# Designing a minibinder for the HPr-like protein Crh

The target is the HPr-like protein Crh from Pirellulaceae.

Target sequence: MTHQQATRRVEIKNRQGLHARPADAFVKLANQFQSEIEIERDTLRVSGKSILDLLTLVAEQGVQLTIIASGPDAEAAVDALAALVDSFVEEDEQPDTQPD

Starting binder: SIIMRAIAKALEEKAEELIREGKGEKEVRKELIKLVNEVIELGDKTLLSDLKRKIEEAKSADEIYRYTKISIKALRQL

All structures and outcomes described here are computed predictions, and none has been checked by experiment.

## Helix 3 and the binder's C-terminal end

In the starting design, which serves as the parent, Lys54 on helix 3 forms a salt bridge with the target's Asp53. What does Lys54Ala do?

Predicted affinity falls sharply, and the parent is kept. The variant cannot be placed reliably on the target. Alanine has neither the charge nor the reach of lysine, so the loss of the salt bridge is the likely cause.

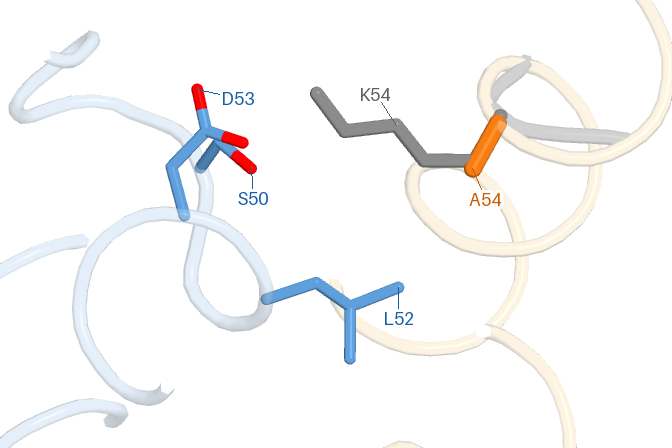
Lys54Ala overlaid on the parent's pose, with the old side chain in gray, the new one in orange, and target residues Ser50, Leu52 and Asp53 in blue. Each close-up shows one of several predicted models, with close polar atoms joined by dashes; the text goes by what most predictions agree on, which may be fewer bonds.

The binder's Leu47, on helix 3, rests against target Ile51 and Leu52, while its C-terminal Leu78 meets target Ala20, Arg21 and Asp24. How does Leu47Pro/Leu78Ser fare?

The pair is expected to hurt badly and is discarded. No dependable binding arrangement emerges. Proline tends to disrupt a helix, and serine offers little nonpolar surface, so either mutation or both could be responsible.

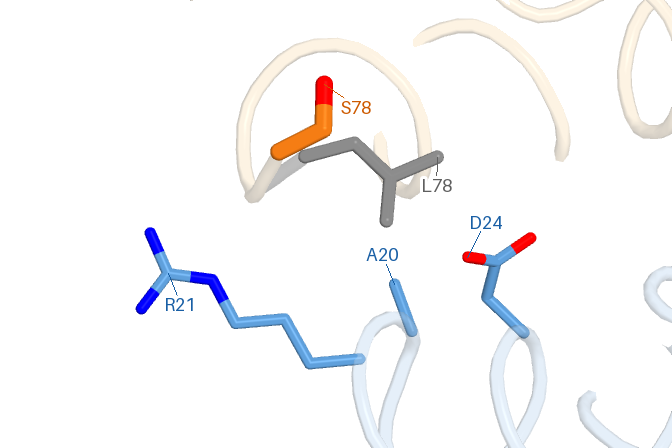
Leu78Ser overlaid on the parent's pose, beside target Ala20, Arg21 and Asp24.

Ala74, on the binder's helix 4, only grazes target Ala20 and Leu55. What follows from Ala74Leu?

It underperforms the parent in silico by a wide margin and is dropped. Its position on the target becomes uncertain. A light contact need not mean an empty pocket, and there may be room here for little more than a methyl group.

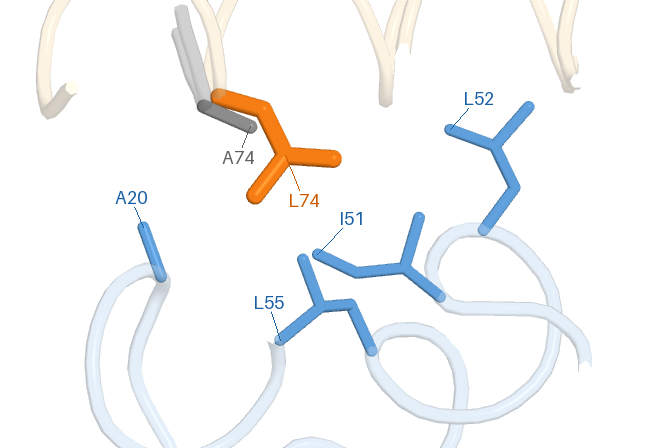
Ala74Leu with target Ala20, Ile51, Leu52 and Leu55.

## Helix 1 and the area around target Asp24

Glu12, on the binder's helix 1, has no consistent contact with the target. Does reversing its charge with Glu12Lys matter?

The mutation is predicted to improve binding, and this variant becomes the parent. Lys12 makes no consistent contact either, so the contacts do not explain the gain. An effect on overall charge or on the binder's own fold is possible.

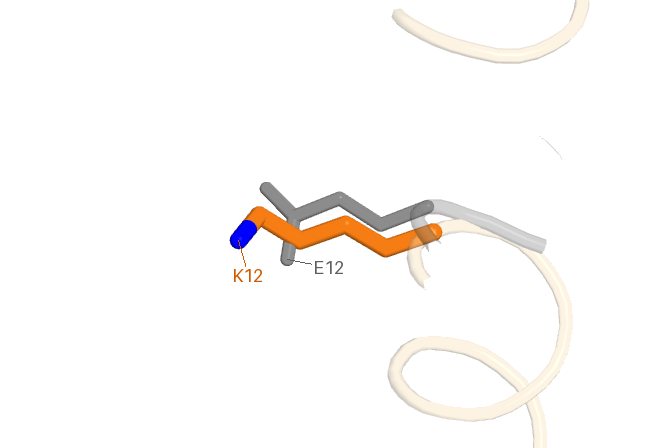
Glu12Lys, with no target residue near enough to be drawn.

In this parent, Thr46 on helix 3 touches target Val27, and Leu78 still lies against target Ala20, Arg21 and Asp24. What is the effect of Thr46Val/Leu78Phe?

Predicted affinity falls steeply, so the parent stays. The variant has no trustworthy placement from which to read contacts. Valine replaces threonine's hydroxyl with a methyl group, and phenylalanine adds bulk at the terminus, but this trial cannot separate their effects.

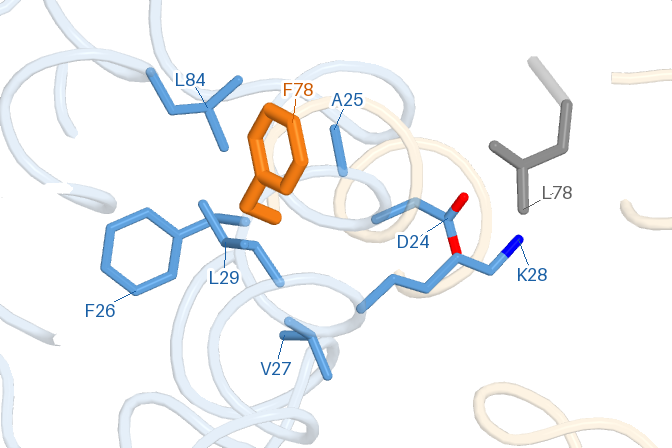
Leu78Phe overlaid on the parent's pose, with target residues including Asp24, Val27 and Lys28.

The binder's loop residue Asp44 forms a salt bridge with target Lys28 but also sits near the like charge of target Asp24. With binder Leu78 contacting target Ala20, Arg21 and Asp24, how does Asp44Asn/Leu78Phe compare?

It outperforms the parent in silico, and both mutations are carried forward. Asn44 gives up the salt bridge and hydrogen-bonds to target Asp24. Phe78 keeps leucine's contacts and adds a hydrogen bond from its backbone to target Arg21, while binder Gln77 gains one to target His19.

Relief of charge repulsion and a better-seated terminus may both contribute. Since Phe78 is acceptable here, suspicion in the previous trial shifts toward Thr46Val, though that mutation is not tested alone.

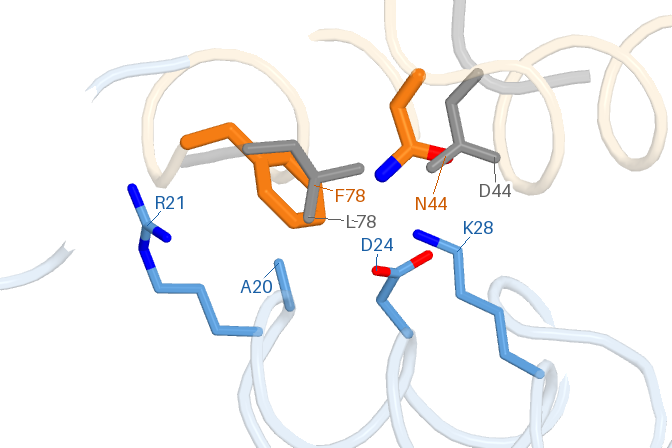
Asp44Asn/Leu78Phe with target Ala20, Arg21, Asp24 and Lys28.

Gln77, on the binder's helix 4, now hydrogen-bonds to target His19 and to the backbone of target Ala20, a residue it also leans on. Binder Phe78 covers target Ala20, Arg21 and Asp24, and the backbones of both binder residues hydrogen-bond to that arginine. What happens with Gln77Asn/Phe78Ala?

The pair is predicted to impair binding severely and is not kept. The complex is no longer modelled with confidence. Asparagine may be too short to reach glutamine's partners, and alanine removes the ring's packing surface, but the share of each is unknown.

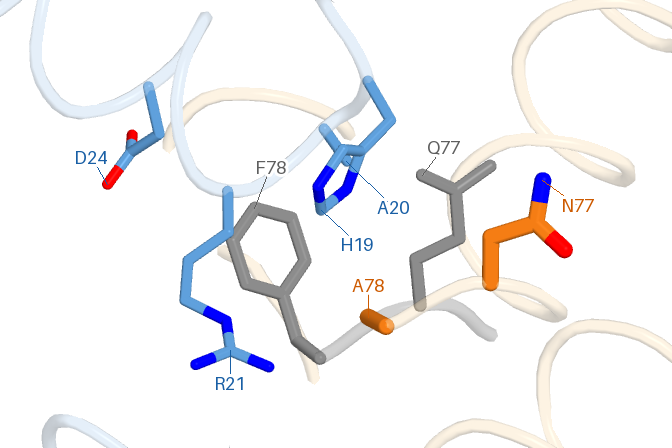
Gln77Asn/Phe78Ala with target His19, Ala20, Arg21 and Asp24.

## Along helix 4

Neither Asp62 nor Arg66, both on the binder's helix 4, is in steady contact with the target. What comes of Asp62Ala/Arg66Phe?

Predicted affinity rises, making this the new parent. Ala62 remains without a steady contact, but Phe66 settles against target Thr56. The ring plausibly extends the nonpolar interface, although alanine's greater preference for helices could also help. The gain belongs to the pair.

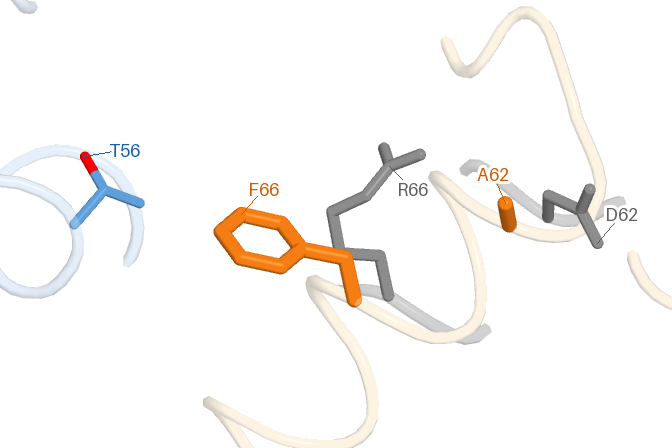
Asp62Ala/Arg66Phe with target Thr56.

The side chain of binder Gln77 hydrogen-bonds to target His19 and the Ala20 backbone, while its own backbone engages target Arg21. How does Gln77Lys perform?

It is expected to hurt, so glutamine stays. Lys77 still touches target Ala20 and keeps the backbone bond to Arg21, but the side-chain hydrogen bonds disappear. The site seems to suit glutamine's amide, which can both donate and accept, whereas lysine only donates and brings a positive charge near the arginine.

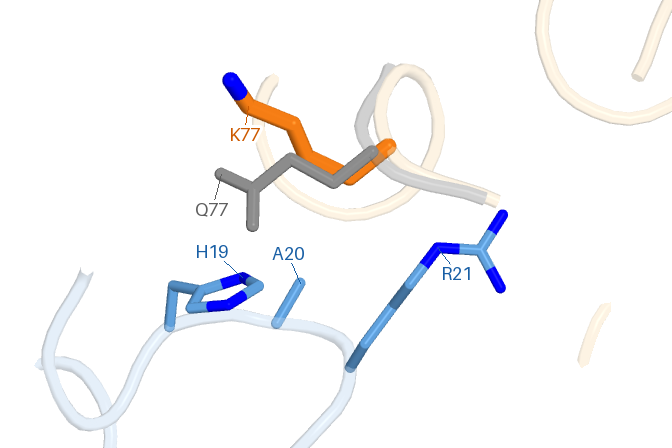
Gln77Lys with target His19, Ala20 and Arg21.

On the same helix, binder Ile70 nestles against target Leu52 and Leu55. What does Ile70Tyr change?

The variant underperforms in silico and is set aside. Tyr70 retains target Leu55 and reaches Thr56 but loses Leu52. The longer, more polar side chain apparently fits this pair of leucines less well than compact isoleucine does.

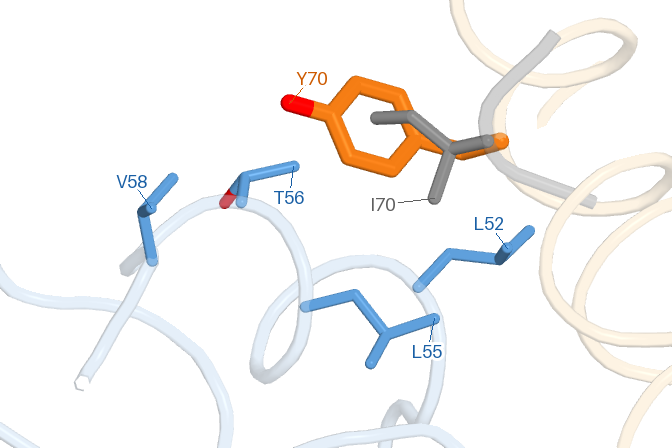
Ile70Tyr with target Leu52, Leu55, Thr56 and Val58.

## Opposite target Ser50

Asp50, on the binder's helix 3, lies against target Ser50 and Leu52. It hydrogen-bonds to that serine and to the backbone of target Ile51 and Leu52. What is the result of Asp50Met?

Predicted affinity falls a long way, and the parent is retained. No convincing docked arrangement is found. Aspartate probably caps the start of a target helix, where exposed backbone NH groups favor a negatively charged acceptor. Methionine is poorly equipped for that role, however hydrophobic the neighboring side chains are.

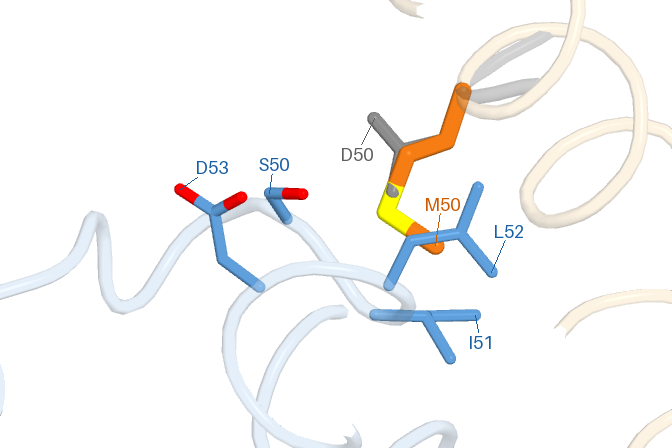
Asp50Met overlaid on the parent's pose, with target Ser50, Ile51, Leu52 and Asp53.

Binder Thr46 now touches both Val27 and Ile51 of the target, one helical turn from binder Asp50 and its hydrogen bonds. How does Thr46Leu/Asp50Leu do?

It is expected to hurt greatly and is rejected. The binding geometry is left unresolved. Leucine at position 50 cannot supply aspartate's hydrogen bonds, which might suffice to explain the loss, so little can be concluded about Leu46.

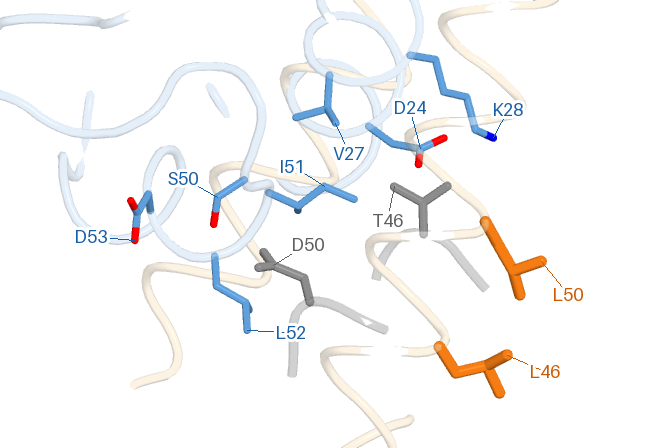
Thr46Leu/Asp50Leu overlaid on the parent's pose, with target residues including Val27, Ser50, Ile51 and Leu52.

Asp50Gln puts a polar amide where the binder's aspartate bonds to target Ser50 and the adjoining backbone. How does this substitution compare with the parent?

It is predicted to impair binding heavily, and aspartate remains. The variant cannot be positioned with any assurance. Hydrogen-bonding ability alone appears insufficient, perhaps because glutamine is neutral and a methylene group longer.

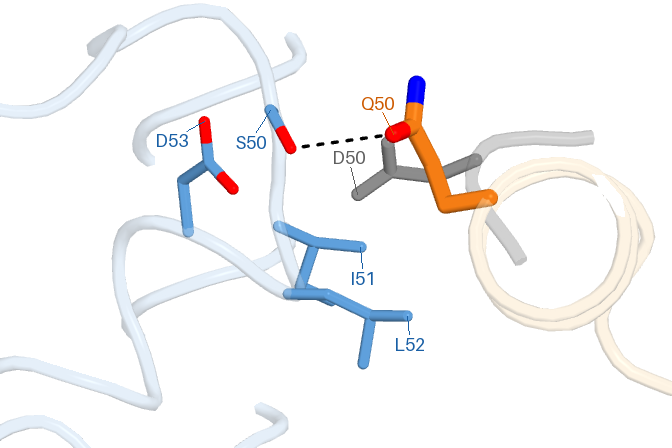
Asp50Gln with target Ser50, Ile51, Leu52 and Asp53.

Asp50Thr offers the same target serine and backbone a short side chain bearing a hydroxyl. What does that do?

Threonine also underperforms drastically in silico, leaving the parent unchanged. Again there is no reliable complex to inspect. Taken together, the substitutions at binder position 50 suggest that the site depends on aspartate's combination of charge and geometry.

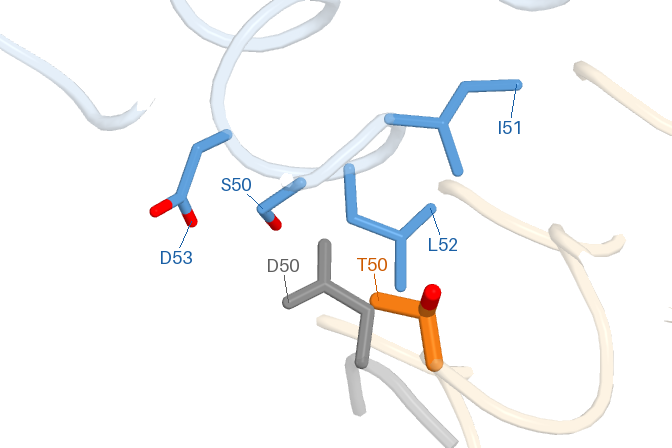
Asp50Thr with target Ser50, Ile51, Leu52 and Asp53.

## Aromatic contacts with target Arg21 and Leu52

The binder's terminal Phe78 lies across target Ala20, Arg21 and Asp24, with its backbone hydrogen-bonded to the arginine. What is the outcome of Phe78Ile?

Predicted affinity falls markedly, so phenylalanine is kept. Ile78 still meets target Ala20 and Asp24 but loses both the packing and the hydrogen bond with Arg21. Binder Gln77 also loses its bond to target His19. Leucine reaches Arg21 in earlier parents, so the lack of a ring is unlikely to be the whole explanation. Isoleucine's branching next to the backbone may unseat the terminus.

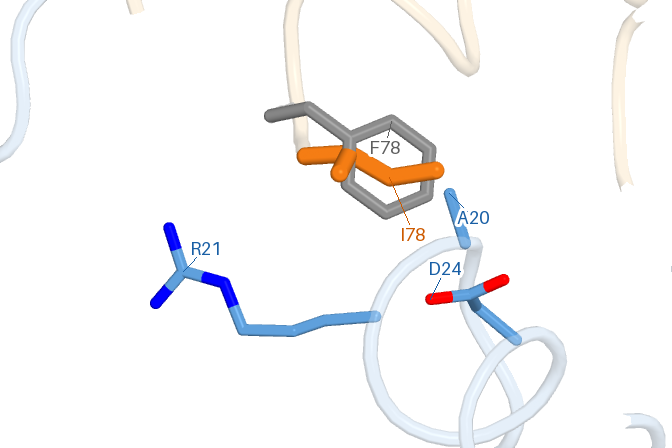
Phe78Ile with target Ala20, Arg21 and Asp24.

Tyr67, on the binder's helix 4, presses against target Leu52. What happens when Tyr67Phe removes its hydroxyl?

Predicted affinity is essentially unchanged, and the parent keeps tyrosine. Phe67 makes the same contact with target Leu52, suggesting that the ring does the work. A hydrogen bond also appears between the backbone of binder Ser1 and target Asp100, with no evident net benefit.

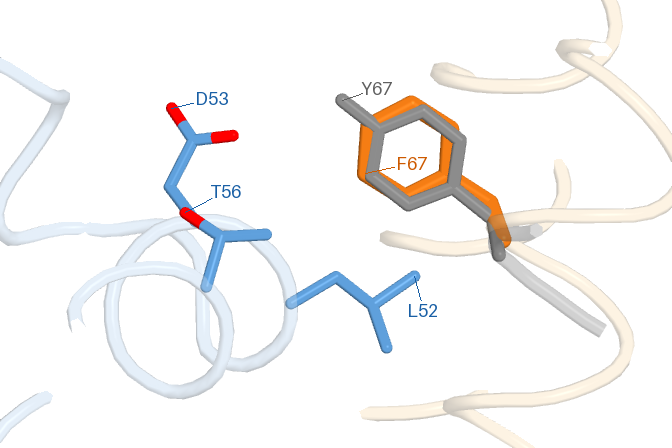
Tyr67Phe with target Leu52, Asp53 and Thr56.

## The whole interface

The best design carries Glu12Lys/Asp44Asn/Asp62Ala/Arg66Phe/Leu78Phe. It far outperforms the starting binder in silico, and its interface is modelled with confidence.

Final binder: SIIMRAIAKALKEKAEELIREGKGEKEVRKELIKLVNEVIELGNKTLLSDLKRKIEEAKSAAEIYFYTKISIKALRQF

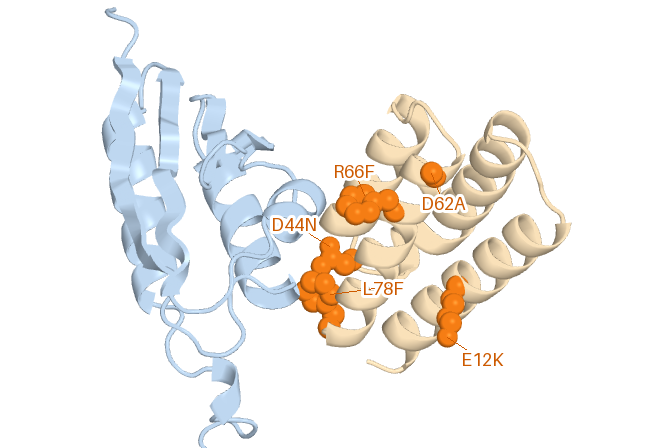
The final complex, with the target in pale blue, the binder in pale orange and the side chains that differ from the start as orange spheres.

The predictions favor a binder that surrounds target Leu52 with nonpolar surface, here from Leu47, Leu51, Tyr67 and Ile70, and anchors this patch with polar contacts. Those call for aspartate at binder position 50, facing target Ser50 and the neighboring backbone, and lysine at 54, facing target Asp53. Either tyrosine or phenylalanine serves at 67. Binder Thr46 and Phe66 extend the contact to target Val27 and Thr56, respectively.

Around target His19, Ala20, Arg21 and Asp24, the favored binder combination is glutamine at 77, phenylalanine at 78 and a neutral asparagine at 44, with a small alanine at 74.

The predictions argue against replacing the binder's Asp50, trimming Lys54 to alanine, or introducing tyrosine at 70, leucine at 74, lysine at 77 or isoleucine at 78. Proline in helix 3 and substitutions at Thr46 also warrant caution, though the evidence for those comes only from paired mutations.